# Side-chain choices in a minibinder for 16S rRNA aminocarboxypropyltransferase

Target, 16S rRNA aminocarboxypropyltransferase from the TACK group: MLGKLRLYVYCLGEDDPAKCTALKLSRFGLAIKLKHKYEIPKKAVLLNPFSEKILTVRDKEIVEKFGVVAVDCSWKKVKETFSKKFKAENRRLPLLVPANPINYGHLGMLSSLEALAATLYIVNFKKEAKKLLSLYKWGQTFLNLNRNLLKEYSRVEDQNKILQIEKEYFKI

Starting minibinder, 74 residues: MKLYILMYKSRKKPLWYFFVWDENGKLYSPPDNLPYADTGDLDEAVKLAKEIVKKKYGVDPESVIKKKKTQEVD

The two are predicted to dock like this:
Amino acid sequence: MLGKLRLYVYCLGEDDPAKCTALKLSRFGLAIKLKHKYEIPKKAVLLNPFSEKILTVRDKEIVEKFGVVAVDCSWKKVKETFSKKFKAENRRLPLLVPANPINYGHLGMLSSLEALAATLYIVNFKKEAKKLLSLYKWGQTFLNLNRNLLKEYSRVEDQNKILQIEKEYFKI
Amino acid sequence: MKLYILMYKSRKKPLWYFFVWDENGKLYSPPDNLPYADTGDLDEAVKLAKEIVKKKYGVDPESVIKKKKTQEVD
């Protein structure tokens, strides 16, 4: 684990191990793999692409005290997976450019490792985010493609300002 | 079809890389091999980037929309 930061990945039976960054995180002792929904810490931040609440710097205390959960599912099953809200502090990540070539295909579709690293970066655990990304050659690419975005996201507390940044970079 | 481009200034070379996606968020430029415009001037780079995108994907130049923000790489 990264100092006292607690990182979790809830795995829904990934069928393609080559795409699963969660297994590598677990093998390197950087995240705890969860198999069962009841194991999800109720007070942790849980990354949910459908959450109305957006991750901001205001979440630093929750991340530090209770940790972060990524849900590892195929993006084809993402709507079904999140059809019922998980019992945790649900947050959507701000839009970012994926760098993992296995999951590369759509804006904002991040691997579990990228999602956890982005969360840590945005709430100003940047050293820890870089440690996660160091597991893969494309980790530096992720930082290069998103450095200004991550910097801007990490500087604002108001999620309406997050929406403005996303619009300026990606949406009309 | 509309395509969007985000310009990335190279810190090491006098050129601009660019990142391309469509209205549905589908990505057209691989993150480890971004296309580039071989000029340090942003306005020239954007003009070249739109021509490169038109040639590669067969879209009209007016369908290629440069986003206001830029980023840096390297």
């Amino acid at each position: 684990m990264l100092g006292k930061l607690r990182l979790y990945v809830y795995c829904l039976g990934e069928d393609d191990p080559a795409k699963c960054t969660a297994l590598k995180l677990s093998r390197f002792g950087l995240a705890i793999k969860l198999k069962h929904k009841y194991e999800i810490p109720k007070k942790a931040v849980l990354l949910n692409p459908f959450s109305e609440k957006i991750l901001t710097v205001r979440d630093k205390e929750i991340v530090e005290k209770f940790g972060v959960v990524a849900v590892d599912c195929s993006w084809k099953k993402v709507k079904e997976t999140f059809s019922k809200k998980f019992k945790a502090e649900n947050r959507r990540l701000p839009l970012l450019v994926p760098a993992n070539p296995i999951n590369y295909g759509h804006l904002g579709m991040l691997s579990s490792l990228e999602a956890l690293a982005a969360t840590l970066y945005i709430v100003n655990f940047k050293k820890e985010a870089k440690k996660l990304l160091s597991l893969y050659k494309w980790g530096q690419t992720f930082l290069n493609l998103n450095r200004n975005l991550l910097k801007e996201y990490s500087r604002v507390e108001d999620q309406n300002k997050i929406l403005q940044i996303e619009k300026e970079y990606f949406k009309i | 079809m509309k395509l969007y481009i985000l310009m990335y200034k190279s810190r090491k070379k006098p050129l601009w890389y660019f990142f391309v996606w469509d209205e549905n968020g589908k990505l057209y430029s691989p993150p480890d091999n971004l296309p580039y415009a071989d000029t340090g001037d942003l306005d020239e780079a954007v003009k070249l980037a739109k021509e490169i995108v038109k040639k590669k994907y067969g879209v009209d130049p007016e369908s290629v929309i440069k986003k206001k923000k830029t980023q840096e790489v390297d």

The site combines a target loop running from V97 to L107, a helical stretch around L145, and the end of the chain around Y169 and F170. The binder meets these with strands and loops, using both nonpolar contacts and hydrogen bonds to the target's backbone. All structures and binding effects here are computed predictions, not measurements.

## 1. Q71Y

What's the predicted binding outcome of Q71Y?

Result: A reduction. On the binder's fourth strand, Q71 hydrogen-bonds to the backbone of target L145 and N148 and rests against N148, L149 and Y169. Tyrosine keeps only the packing with N148 and Y169. Its large, rigid ring probably fits poorly this close to the target's backbone. The starting design remains the running best.

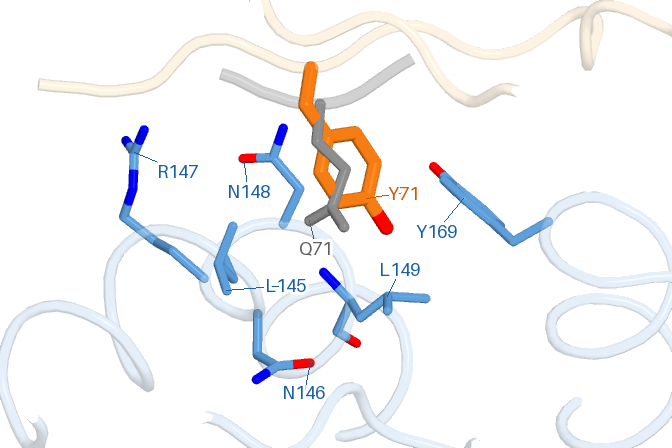
Q71Y, with the old side chain gray, the new one orange, and target residues including L145, N148 and Y169 blue. The close-ups each come from a single predicted structure, whose polar contacts are dashed; the text goes by what most predictions agree on, which may be fewer bonds.

## 2. W21M

Which direction does the computed affinity move with W21M?

Result: Sharply downward. W21, on the binder's second strand, lies against target F170 and hydrogen-bonds to its backbone. With methionine, the binder cannot be placed reliably. Methionine has neither the broad ring nor its NH donor, and either loss could matter. W21 stays.

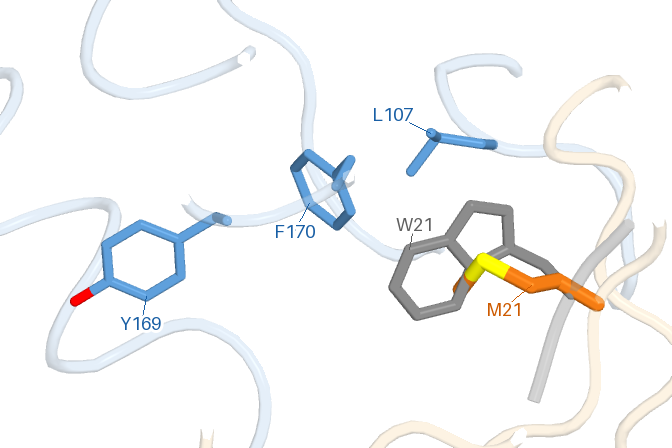
W21M beside target L107, Y169 and F170.

## 3. D74T

How is predicted binding affected by D74T?

Result: Very negatively. D74, the binder's last residue, only grazes target N144, yet the threonine design has no dependable bound arrangement. So faint a contact does not explain so large a drop. The substitution is not kept.

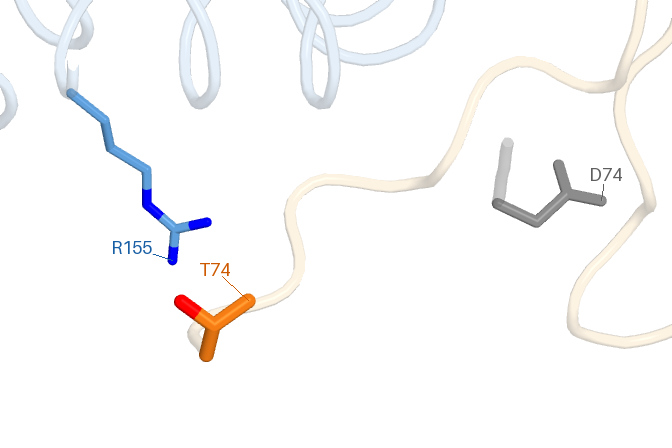
D74T laid onto the earlier design's pose, with target R155.

## 4. Y8K

What is Y8K expected to do to binding?

Result: It impairs binding severely. From the binder's first strand, Y8 sets its ring against target L145 and hydrogen-bonds to that residue's backbone. The lysine design yields no trustworthy complex. A flexible, charged chain is probably a poor substitute for a ring that covers leucine while holding a hydroxyl in place. Y8 is retained.

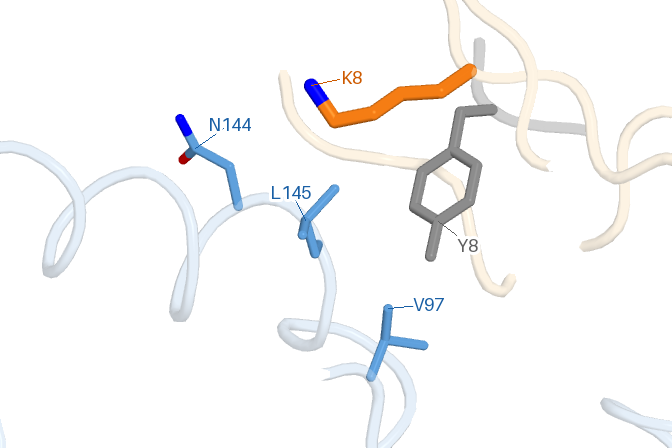
Y8K with target V97, N144 and L145.

## 5. D74N

Is the binder predicted to bind better with D74N?

Result: Yes, better. Aspartate at the binder's tip brushes target N144, while asparagine lightly touches both N144 and R147. Removing the charge cannot be the whole reason, since threonine does that too. The amide may suit this polar edge, though such weak contacts leave the cause open. D74N joins the running best.

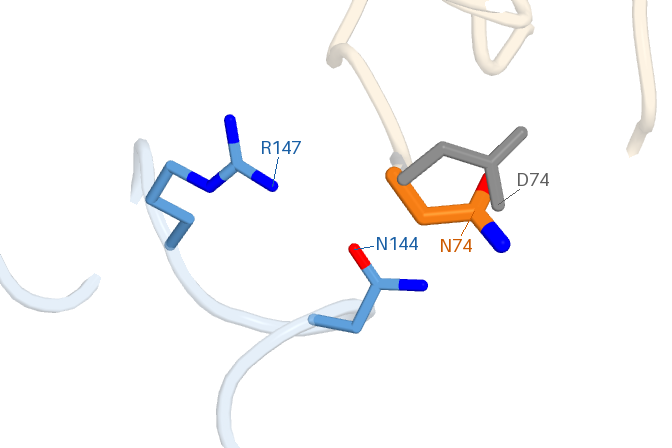
D74N near target N144 and R147.

## 6. K69S

What's the modelled binding outcome of K69S?

Result: A large reduction. In the running best, loop residue K69 lies along target E168 and Y169 and forms a salt bridge with E168. With serine, the binder's placement becomes uncertain. Serine is short and neutral, so it presumably gives up both the packing and the charge pairing. K69 stays.

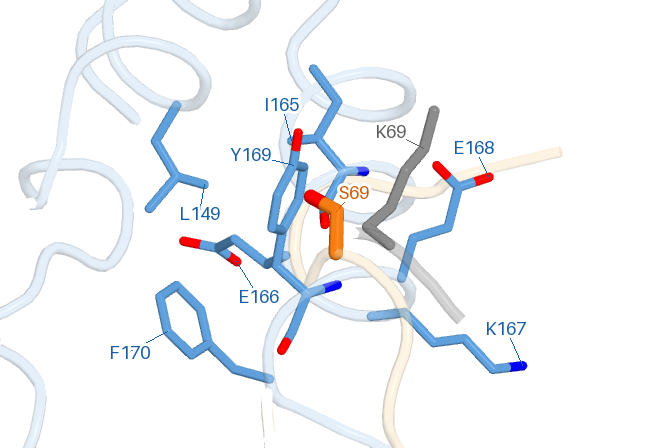
K69S overlaid on the earlier design's pose, with target residues including E168 and Y169.

## 7. L27I

Which way does the predicted affinity move with L27I?

Result: Upward. Both versions of this binder loop residue nestle against target P98, Y104, G105, H106 and L107, with a backbone-to-backbone hydrogen bond to G105. The differences lie elsewhere: binder F19 gains contact with target L107 and binder P31 with target P101, while binder P30 leaves target Y104. Isoleucine branches closer to the backbone, which may settle the loop into a better fit. L27I is carried forward.

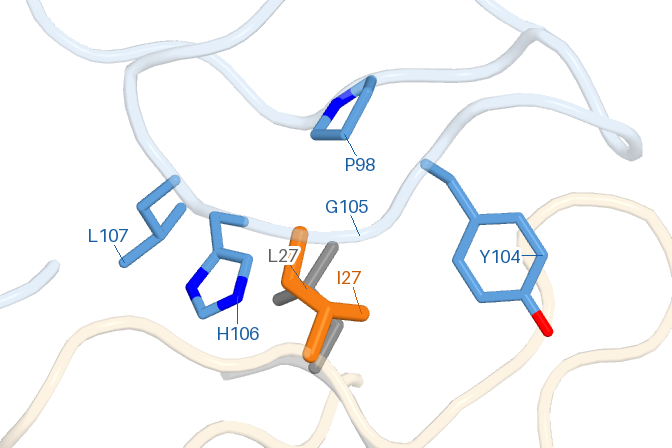
L27I among target P98, Y104, G105, H106 and L107.

## 8. V73I

How is computed binding affected by V73I?

Result: It isn't, really. Either side chain on the binder's fourth strand touches target N144. Binder W21 picks up target Y169, but binder Q71 loses target L149, and the backbone of binder N74 loses a hydrogen bond to target N144. These shifts may cancel out. The running best keeps V73.

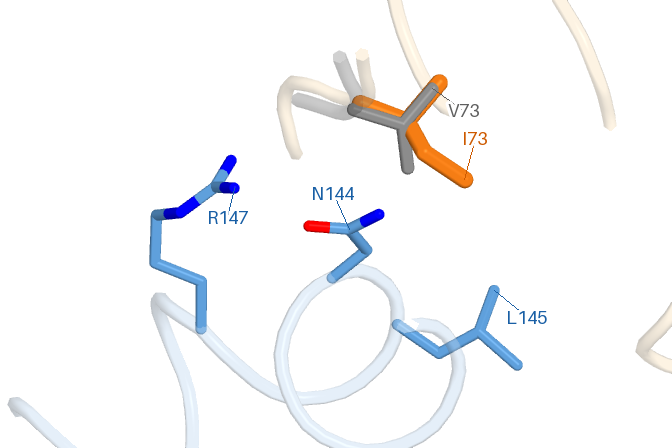
V73I beside target N144, L145 and R147.

## 9. K26E

What does K26E do to predicted binding?

Result: It greatly impairs binding. Binder loop residue K26 leans on target H106 and hydrogen-bonds to it through its own backbone. No reliable complex emerges with glutamate. The backbone bond does not itself require lysine, so reversed charge or altered packing is the likelier cause. K26 remains.

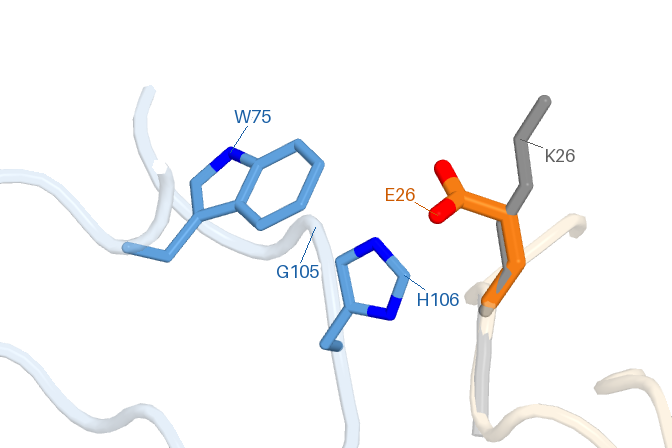
K26E placed on the earlier design's pose, with target W75, G105 and H106.

## 10. K67S

Is the binder expected to bind better with K67S?

Result: Yes, better. Lysine in this binder loop hydrogen-bonds to the backbone of target K167 and contacts Y169 and F170. Serine bonds instead to the backbone of target E168 and Y169, still touching Y169. Binder K68 gains a backbone-to-backbone bond with target E168, and binder Y4 and I65 now meet target K171. A small polar residue seems to let the two chains draw together. K67S enters the running best.

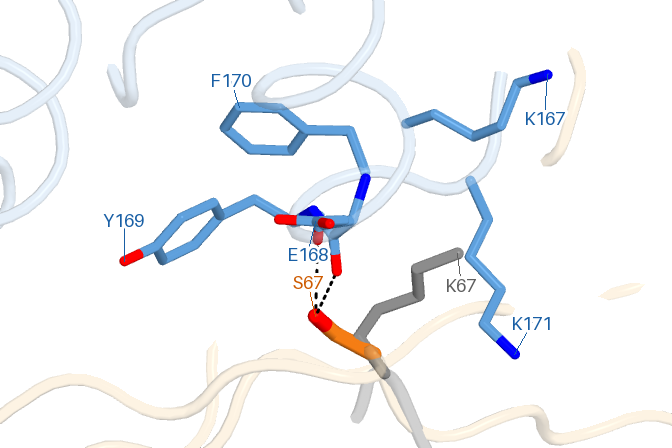
K67S along target K167 through K171.

## 11. S67N

What's the computed binding outcome of S67N?

Result: A reduction. Serine's hydrogen bonds to the backbone of target E168 and Y169 give way to bonds with Y169 and F170. Asparagine also spreads over target Y169, F170 and K171, while binder I65 loses touch with K171. The wider contact does not pay, which suggests that the close fit of a smaller residue matters more. S67 stays.

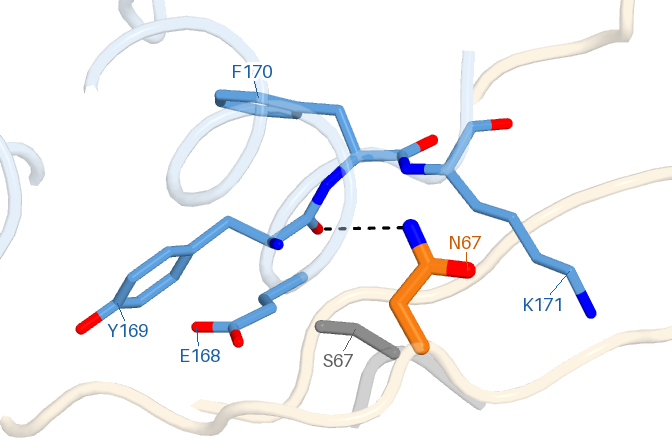
S67N with target E168, Y169, F170 and K171.

## 12. Y4L

Which direction does the modelled affinity move with Y4L?

Result: Nowhere much; it stays about level. Y4, on the binder's first strand, rests against target K171, whereas leucine only skims F170. Binder P30 also regains contact with target Y104. The aromatic ring appears dispensable here, but with no clear gain the running best keeps Y4.

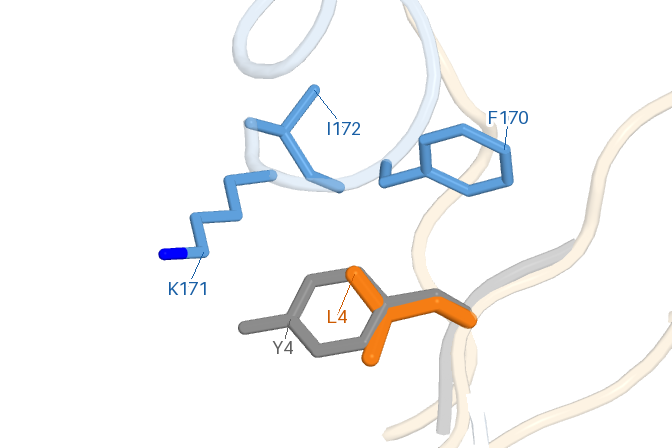
Y4L near target F170, K171 and I172.

## 13. K68H

How is predicted binding affected by K68H?

Result: Hardly at all. At this binder loop position, both residues contact target E168 and pair with it backbone to backbone. Histidine adds a hydrogen bond to target K171 without evident benefit, so the shared backbone interaction probably matters more than the side chain. K68 is kept.

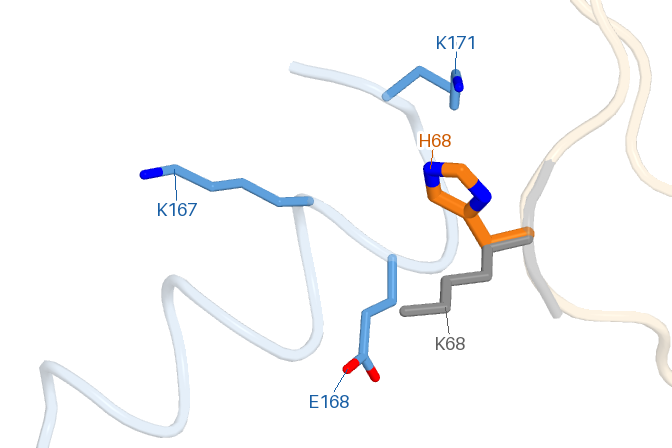
K68H beside target K167, E168 and K171.

## 14. F19Y

What is F19Y predicted to do to binding?

Result: It impairs binding badly. F19, on the binder's second strand, sits against the nonpolar side chains of target V97 and L107. Tyrosine adds only a hydroxyl, yet the binder can no longer be positioned with confidence. That group may lack room, or be buried without a hydrogen-bond partner. F19 stays.

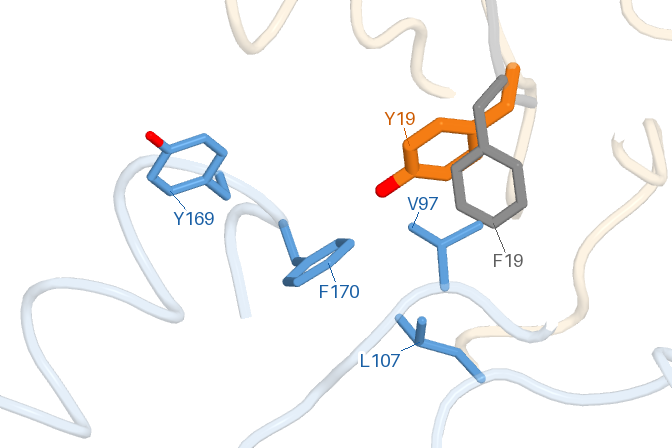
F19Y superimposed on the earlier design's pose, with target V97, L107, Y169 and F170.

## 15. Q71V

Does the binder bind better in the prediction with Q71V?

Result: No, about the same. Valine keeps contact with target N148 but gives up glutamine's packing with L149 and Y169 and its bonds to the backbone of L145 and N148. A new hydrogen bond from the backbone of binder E72 to target R147 may compensate. Tyrosine loses the same bonds and fares worse than glutamine, which points to its bulk as the problem. Q71 remains.

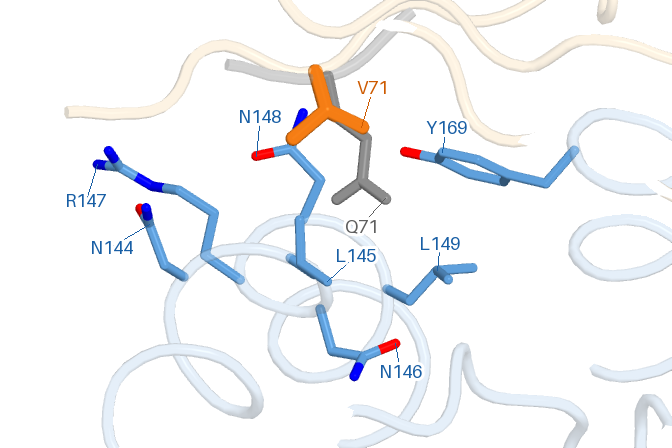
Q71V with target N144 through L149 and Y169.

## 16. L6F

What's the expected binding outcome of L6F?

Result: A large reduction. Leucine and phenylalanine both reach target Y169 from the binder's first strand. With the ring, however, binder Q71 loses its bond to the backbone of target L145 and its contacts with L149 and Y169. Q71V sheds these without clear cost, so they may be signs of a wider misfit caused by the larger residue. L6 is retained.

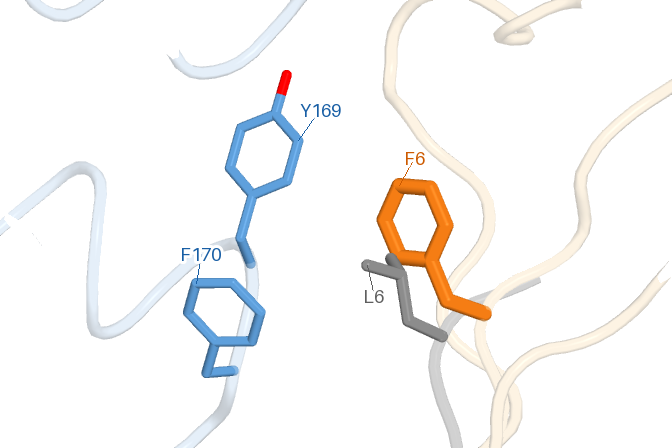
L6F against target Y169 and F170.

## The best design overall

The best design carries L27I, K67S and D74N. It is predicted to bind far better than the starting design, and its interface is modelled with confidence.

Final sequence: MKLYILMYKSRKKPLWYFFVWDENGKIYSPPDNLPYADTGDLDEAVKLAKEIVKKKYGVDPESVIKSKKTQEVN

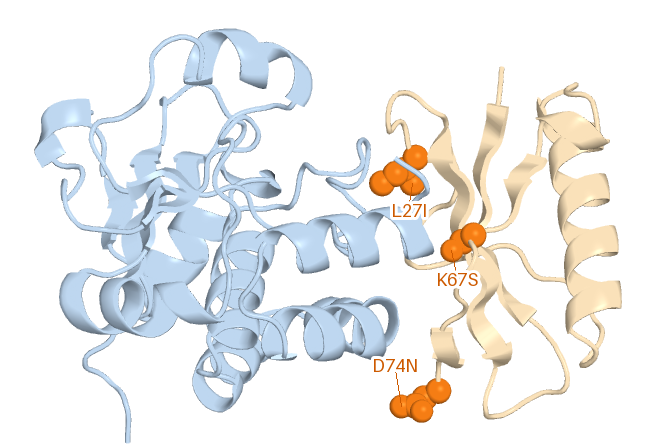
The whole final complex, with the target pale blue, the binder pale orange, and the side chains from L27I, K67S and D74N as orange spheres.

## What does this target want from a binder?

The predictions favor a closely fitted, largely nonpolar center on the binder's strands: L6 against target Y169, F19 against target V97 and L107, and W21 against target L107 and F170. Binder Y8 supplies both a ring and a hydrogen bond for target L145.

In the binder's loops, they favor isoleucine at 27 against the target's P98 to L107 stretch, and a small serine at 67 that bonds to the backbone of target E168 and Y169. Lysine is preferred at 26, beside target H106, and at 69, beside the acidic target E168. Asparagine is the best residue tried at 74, for unclear reasons. Binder positions 4, 68, 71 and 73 allow some latitude, accepting leucine, histidine, valine and isoleucine respectively.

The predictions argue against aromatic bulk at binder positions 6 and 71, a hydroxyl on the ring at 19, and flexible chains in place of the rings at 8 and 21. They also disfavor glutamate at 26, the larger lysine or asparagine at 67, serine at 69 and threonine at 74.